# A minibinder against the strand surface of a single-stranded DNA-binding protein

The surface this binder covers, on a single-stranded DNA-binding protein from Clostridiaceae, consists mostly of β-strands, with adjoining loops and a short helical stretch. It mixes aromatic and aliphatic side chains with polar and charged ones. The binder is a helical protein of 71 residues. All structures and outcomes here are computed predictions, and none is an experimental measurement.

Target sequence: MNKVMFIGRITKDIELKHIKENDKYVTNFTIAVERPFTNLRGDRIVDFIPIVAWDKNAENIAKYTQKGSLISVIGRLQMTSFEGKDGIKKYLSQVVAQEVQFLQRRKEDKKEENKEKEAI

Starting binder sequence: GYEMTVKEARYLMKFFRDGVDANYLWAKQQLREKGLPATEDAILARVIELMREDYPEVYDYYLEIVREALQ

Predicted starting complex, target first:
Amino acid sequence: MNKVMFIGRITKDIELKHIKENDKYVTNFTIAVERPFTNLRGDRIVDFIPIVAWDKNAENIAKYTQKGSLISVIGRLQMTSFEGKDGIKKYLSQVVAQEVQFLQRRKEDKKEENKEKEAI
Amino acid sequence: GYEMTVKEARYLMKFFRDGVDANYLWAKQQLREKGLPATEDAILARVIELMREDYPEVYDYYLEIVREALQ
Repeated sequence: MNKVMFIGRITKDIELKHIKENDKYVTNFTIAVERPFTNLRGDRIVDFIPIVAWDKNAENIAKYTQKGSLISVIGRLQMTSFEGKDGIKKYLSQVVAQEVQFLQRRKEDKKEENKEKEAI
Repeated sequence: GYEMTVKEARYLMKFFRDGVDANYLWAKQQLREKGLPATEDAILARVIELMREDYPEVYDYYLEIVREALQ
């Protein structure tokens, strides 16, 4: 079983990449996840989680989020390893998004909803 | 700050195969759409910029890992 879950805020506006050669959609971004406590110096610590999302997930993230949007990401931890010249393994990781929930609607979506209620 | 070399970019792309490899095809597509030469060096230079744009908070850590592996 390989599952990870994060709740965090998108750190940059989303670029949706349409790769025409293979007809795939992709977006690459980072979420900021705040630790529930401060360090020994009293500083608030933020973990930056690199995420990749494909196809429908990428399209939905681009459509419904912006910088600062709160999202829930369930995904797979992708680990990549290599051996340096010193013979010691080094590791890089990213999260491949599988399920995404938008926990905060965009300001524009709220405005459209209010217009509908006023029109009735 | 330290600029990533073409050799370091190729090495890093090997480790981000599948998820990060889309940036190679995306960079190539961007160059072609702008009417620029899509040479290997130009594509890889654009990939380096894309990695900095995509993951600015962890980019320096990724460079450090690649640099150490190439030593």

Each round is compared with the parent sequence, meaning the best design up to that point.

## Round 1: I65K

I65K, in binder helix 4, leaves predicted binding about the same. Isoleucine lies against target Phe82, Lys90 and Leu92, whereas lysine touches only Leu92, and binder Val58 now meets target Pro50. The wider isoleucine contacts seem dispensable, but the parent sequence is kept.

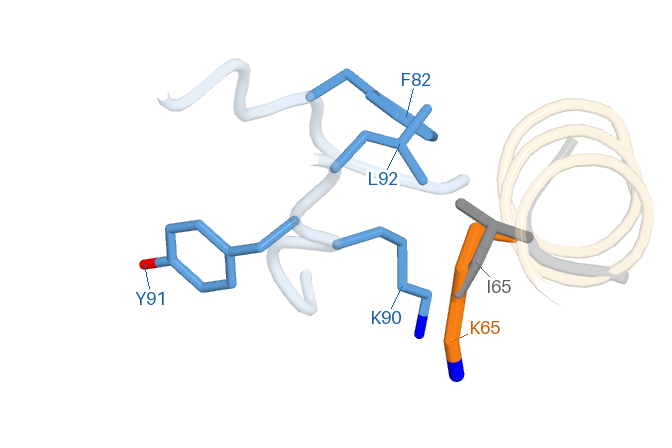
I65K beside target Phe82, Lys90 and Leu92, with the old side chain gray, the new one orange and target residues blue. In every panel, a dashed line is a polar contact in that particular model; only those that persist from model to model count as bonds in the text.

## Round 2: Q29Y

With Q29Y in helix 2, the modelled interface deteriorates. Glutamine hydrogen-bonds to the backbone of target His18 and Lys20. Tyrosine only rests against Lys20, which also loses its salt bridge to binder Glu33. The ring probably cannot make up for these polar interactions, and glutamine stays.

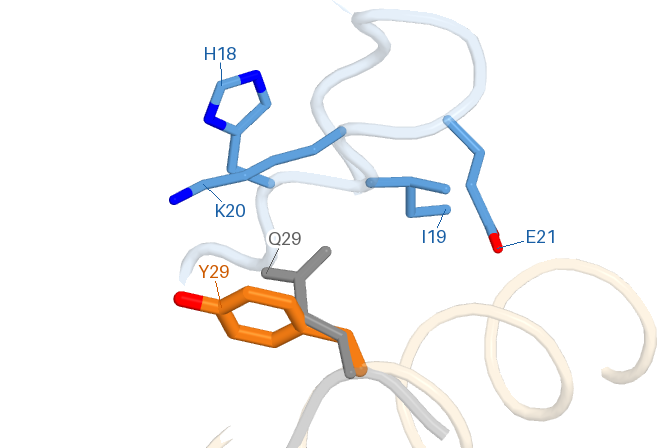
Q29Y beside target His18, Ile19, Lys20 and Glu21.

## Round 3: W26N+Q29D+Y62A

The variant W26N+Q29D+Y62A is predicted to bind far more weakly and is dropped. In the parent sequence, Trp26 covers target Lys17, His18 and Ile19, Gln29 bonds to the nearby backbone, and Tyr62 contacts target Leu92 and Ser93. The variant cannot be placed reliably on the target. Losing aromatic surface is a plausible cause, but no single replacement can be blamed.

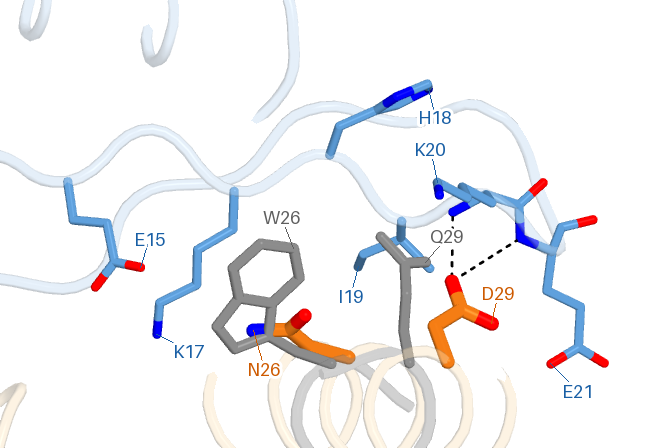
Q29D and W26N near target Lys17, His18, Ile19 and Lys20.

## Round 4: Q29E+Y62F

Q29E+Y62F makes little difference to the modelled interface and is not kept. Binder Glu29 bonds to the backbone of target Lys20 and Glu21, despite sharing the latter's charge. Binder Phe62 lacks the hydroxyl that bonds to the target's Ser93 backbone, but still touches Leu92 and adds Pro50. Gains and losses may cancel.

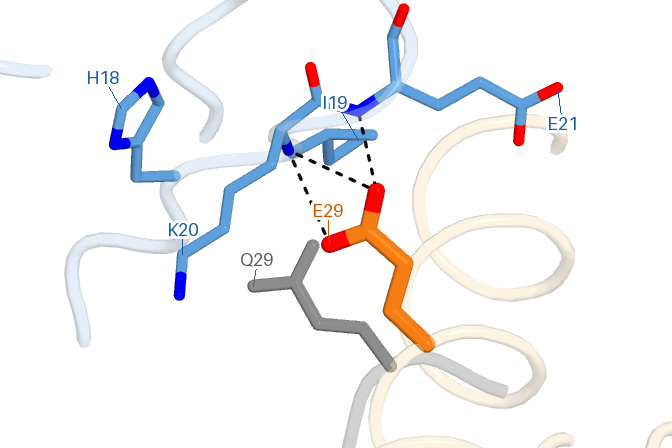
Q29E alongside the target segment from His18 to Glu21.

## Round 5: Y11M

Predicted binding holds steady with Y11M in helix 1. Tyrosine leans on target Phe82, while methionine finds no lasting partner. That aromatic pairing apparently contributes little, and the parent sequence is unchanged.

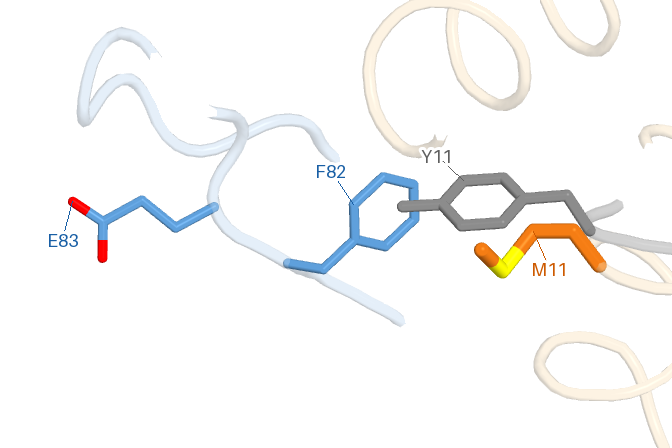
Y11M near target Phe82 and Glu83.

## Round 6: W26R+I65W+Q71L

Under W26R+I65W+Q71L the modelled interface deteriorates severely, and the set is discarded. No dependable binding arrangement emerges, so only the old contacts offer clues. Arginine would bring positive charge to where binder Trp26 meets target Lys17, and tryptophan at 65 might crowd target Phe82, Lys90 and Leu92. Binder Gln71 bonds to target Lys85 through its backbone, so its side chain may matter less.

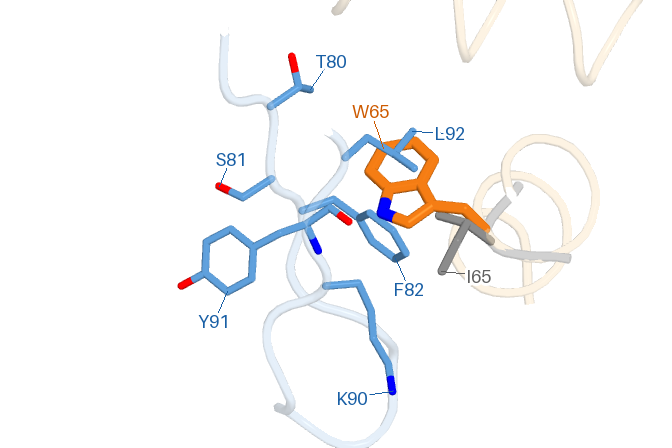
I65W among target Phe82, Lys90, Tyr91 and Leu92.

## Round 7: F16G+L63V

With F16G+L63V the modelled interface improves, and both replacements enter the parent sequence. Loop position 16 gives up its contact with target Gln94, and position 63 in helix 4 has no stable target contact before or after. Binder Asp18 now engages target Trp54 and Gln78, while binder Tyr62 loses its bond to target Ser93. Glycine may let the loop settle differently, though its effect is not separated from that of L63V.

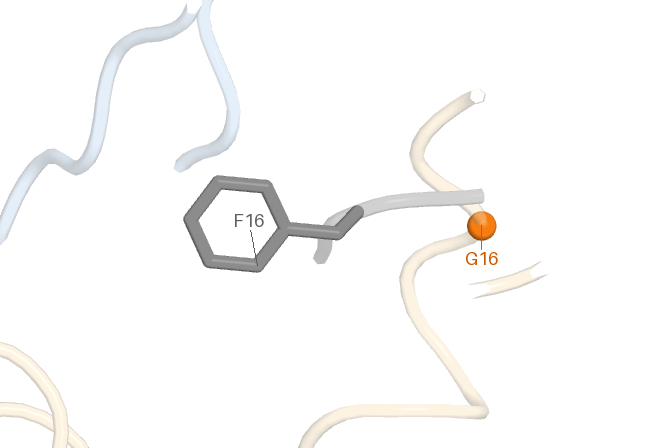
F16G, with the old binder superimposed on the new pose and no target residue near enough to draw.

## Round 8: A22S+Q29E+D54N

Much weaker binding is predicted for A22S+Q29E+D54N, which is set aside. Binder Asp54, in helix 3, forms salt bridges with target Lys12 and Lys17 and a backbone hydrogen bond to Thr30. Asparagine loses these, and binder Asn23 also releases target Lys17. Serine at 22 preserves alanine's contacts with target Val26 and Trp54, and glutamate at 29 behaves as in round 4. The lost charge at 54 is therefore the likeliest cause, although it is not tested alone.

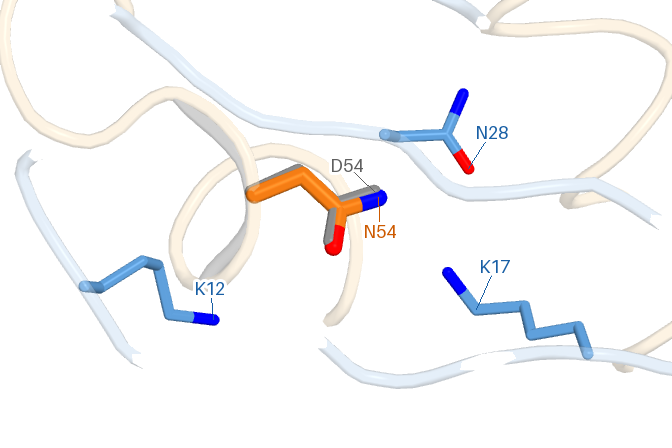
D54N with target Lys12, Lys17 and Asn28.

## Round 9: R17V

R17V is predicted to bind far more tightly and becomes the parent sequence. Arginine at this loop position touches only target Thr80, whereas valine also reaches Leu92 and Gln94. Nearby, binder Lys14 gains target Phe82, and binder Phe15 trades packing against target Thr80 for Ser81 and Lys90. A compact nonpolar side chain appears to suit this patch, where it can cover leucine and the methyl group of threonine without burying a charge.

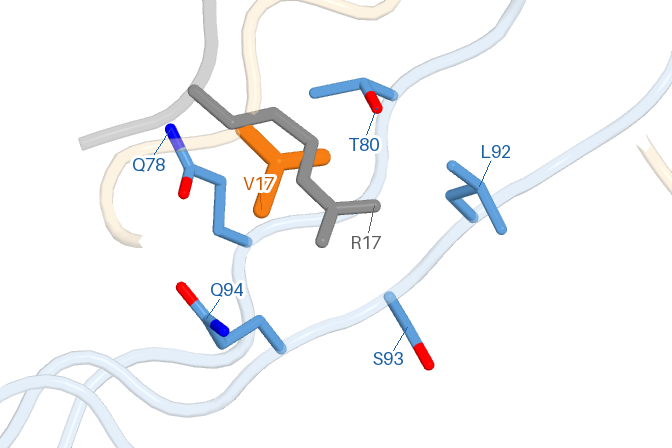
R17V facing target Thr80, Leu92 and Gln94.

## Round 10: F15Y+W26F

The modelled interface is about as good with F15Y+W26F, and neither replacement is adopted. Binder Tyr15 retains the backbone bond to target Thr80 and contact with Ser81, Phe82 and Leu92, but loses Lys90 and Tyr91. Binder Phe26 keeps target Lys17 and loses His18. Both positions remain aromatic, and new contacts, such as binder Val17 with target Gln78, may compensate.

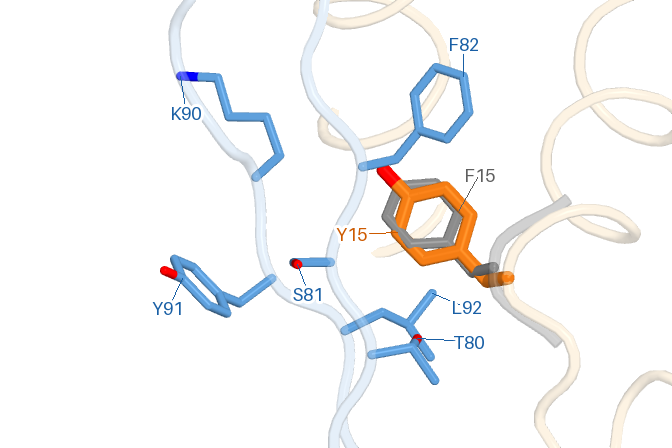
F15Y surrounded by target Thr80, Ser81, Phe82 and Leu92.

## Round 11: K14R+D18L+Y62N

K14R+D18L+Y62N weakens predicted binding, so the parent sequence stands. Binder Asp18, at the start of helix 2, hydrogen-bonds to target Trp54 and Gln78, while leucine makes only a backbone bond to Gln94. Arginine at 14 loses target Phe82, asparagine at 62 still touches target Leu92, and binder Phe15 loses its bond to target Thr80. The missing hydrogen bonds probably contribute, but the replacements' effects cannot be separated.

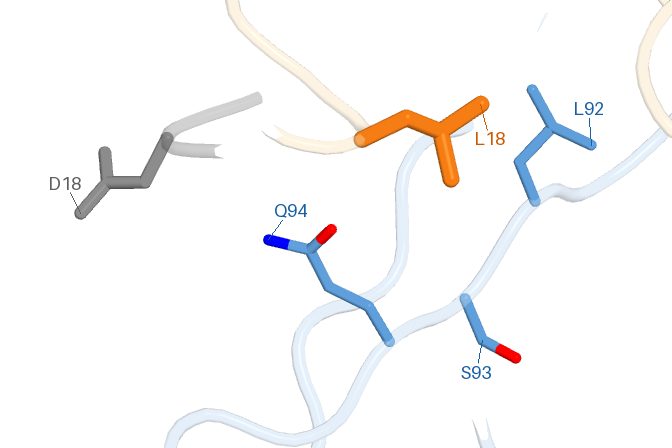
D18L near target Leu92, Ser93 and Gln94, with the old binder superimposed on the new pose.

## Round 12: D54Y

The modelled interface deteriorates with D54Y, and aspartate is retained. Tyrosine turns a like-charge encounter with target Glu15 into a hydrogen bond, but forfeits the salt bridge to target Lys17. Further away, binder Asp18 loses target Trp54, and binder Glu57 loses its bond to target Thr11. Together with round 8, this suggests that pairing with lysine outweighs the repulsion from glutamate.

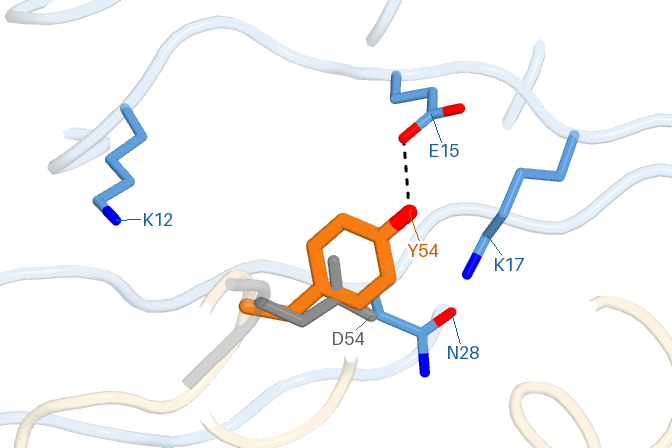
D54Y with target Lys12, Glu15, Lys17 and Asn28.

## Round 13: F15L+D18L

F15L+D18L is predicted to bind more weakly and is not carried forward. Binder Leu15 touches only target Thr80 and Phe82, without phenylalanine's backbone bond or its reach to Lys90, Tyr91 and Leu92. Binder Leu18 contacts target Val52 and Gln94 instead of bonding to Trp54 and Gln78. Between them, binder Val17 loses target Leu92 and Gln94, so the whole segment seems less well seated.

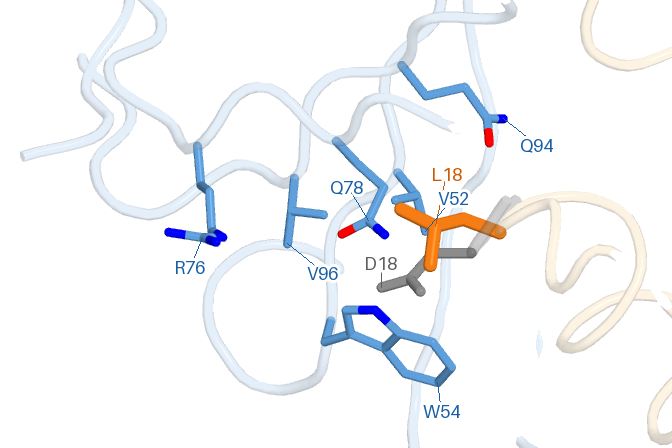
D18L among target Val52, Trp54, Gln78 and Gln94.

## Round 14: V17L+L25I+I65V

Tighter binding is predicted for V17L+L25I+I65V, which becomes the parent sequence. Binder Leu17 keeps valine's partners and adds target Gln78 and Ser93. Positions 25 and 65 still touch target Ile19 and Leu92, respectively. The backbone of binder Gly16 now bonds to target Gln78, binder Asp18 exchanges target Trp54 for a salt bridge with Arg76, and binder Lys28 loses its bridge to target Glu21. Fuller packing at 17 is a plausible explanation, though V17L is not tested alone.

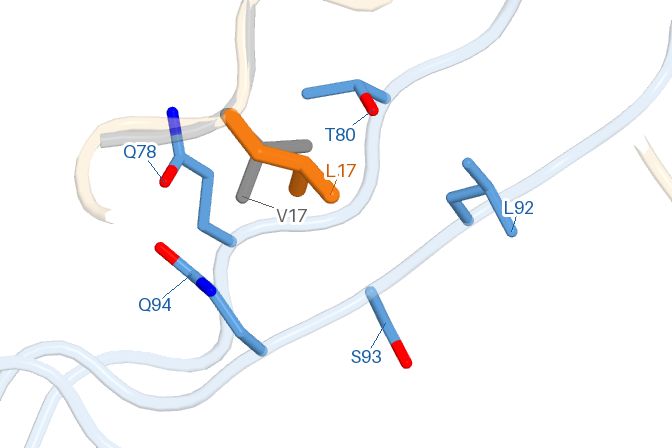
V17L facing target Gln78, Thr80, Leu92, Ser93 and Gln94.

## Round 15: A69V

A69V, in helix 4, brings no appreciable change in predicted binding. Alanine's backbone bond with target Lys85 gives way to valine's contacts with Phe82, Gly84 and Lys90. The exchange looks even, and alanine stays.

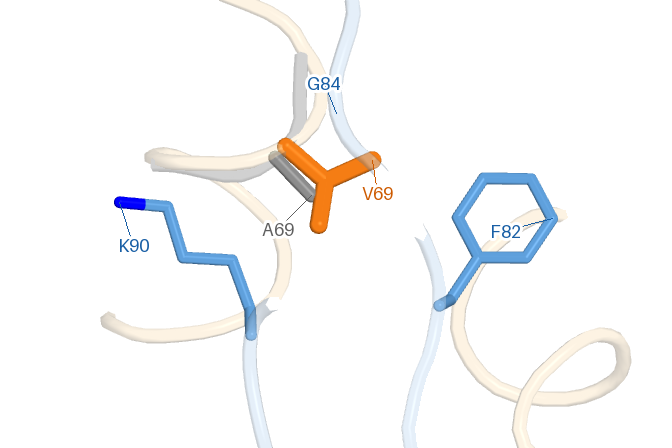
A69V beside target Phe82, Gly84 and Lys90.

## Round 16: G19Y+W26F

With G19Y+W26F the modelled interface deteriorates sharply, and the pair is rejected. Binder Gly19, in helix 2, bonds through its backbone to target Asn28 and Gln94. Tyrosine keeps the Gln94 bond and rests against that residue, but loses Asn28, while binder Lys14 and Phe15 also shed contacts. Binder Phe26 loses target His18, as it does without apparent cost in round 10, so suspicion falls on the added bulk at 19.

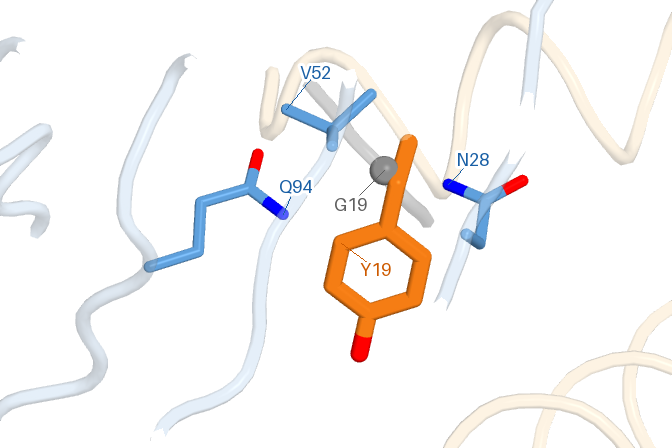
G19Y near target Asn28, Val52 and Gln94.

## Round 17: L17R

L17R is predicted to bind far more weakly, so leucine remains. Arginine hydrogen-bonds to target Thr80 and the Met79 backbone, but leaves Leu92, Ser93 and Gln94, and binder Lys14 loses target Phe82. This mirrors round 9 and suggests that new hydrogen bonds do not repay the loss of nonpolar packing here.

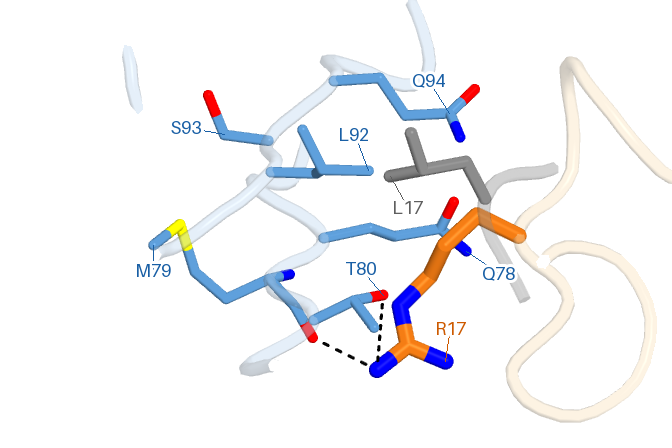
L17R with target Gln78, Met79, Thr80, Leu92 and Gln94.

## The resulting design and what the target wants

The best design is that of round 14, predicted to bind far more tightly than the start and modelled with confidence. It carries F16G+R17L+L25I+L63V+I65V.

Final binder sequence: GYEMTVKEARYLMKFGLDGVDANYIWAKQQLREKGLPATEDAILARVIELMREDYPEVYDYYVEVVREALQ

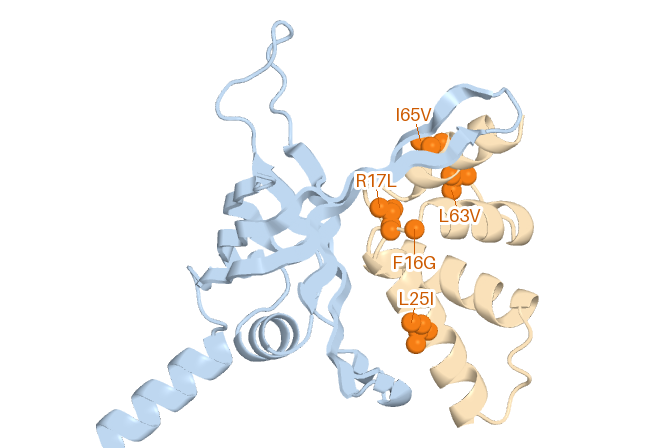
The whole final complex, with the target pale blue, the binder pale orange and side chains that differ from the start as orange spheres.

The predictions most clearly favor an aliphatic residue, valine or leucine, at binder position 17, against target Thr80, Leu92 and Gln94. Around it, on evidence from combined replacements, they favor an aromatic ring at 15, glycine at 16 and 19, and aspartate at 18 near target Arg76 and Gln78.

Elsewhere they favor aspartate at 54 to pair with target Lys12 and Lys17, an aromatic residue at 26 against target Lys17, and a side chain at 29, such as glutamine, that bonds to the target backbone around Lys20. Binder Tyr55 and Glu57 also form hydrogen bonds and packing contacts, but are never varied. Positions 11, 65 and 69 tolerate some change.

The predictions argue against arginine at 17 and tyrosine at 29 or 54. Less directly, they also disfavor bulk at 19, leucine at 18, and giving up the aromatic ring at 15 or 26.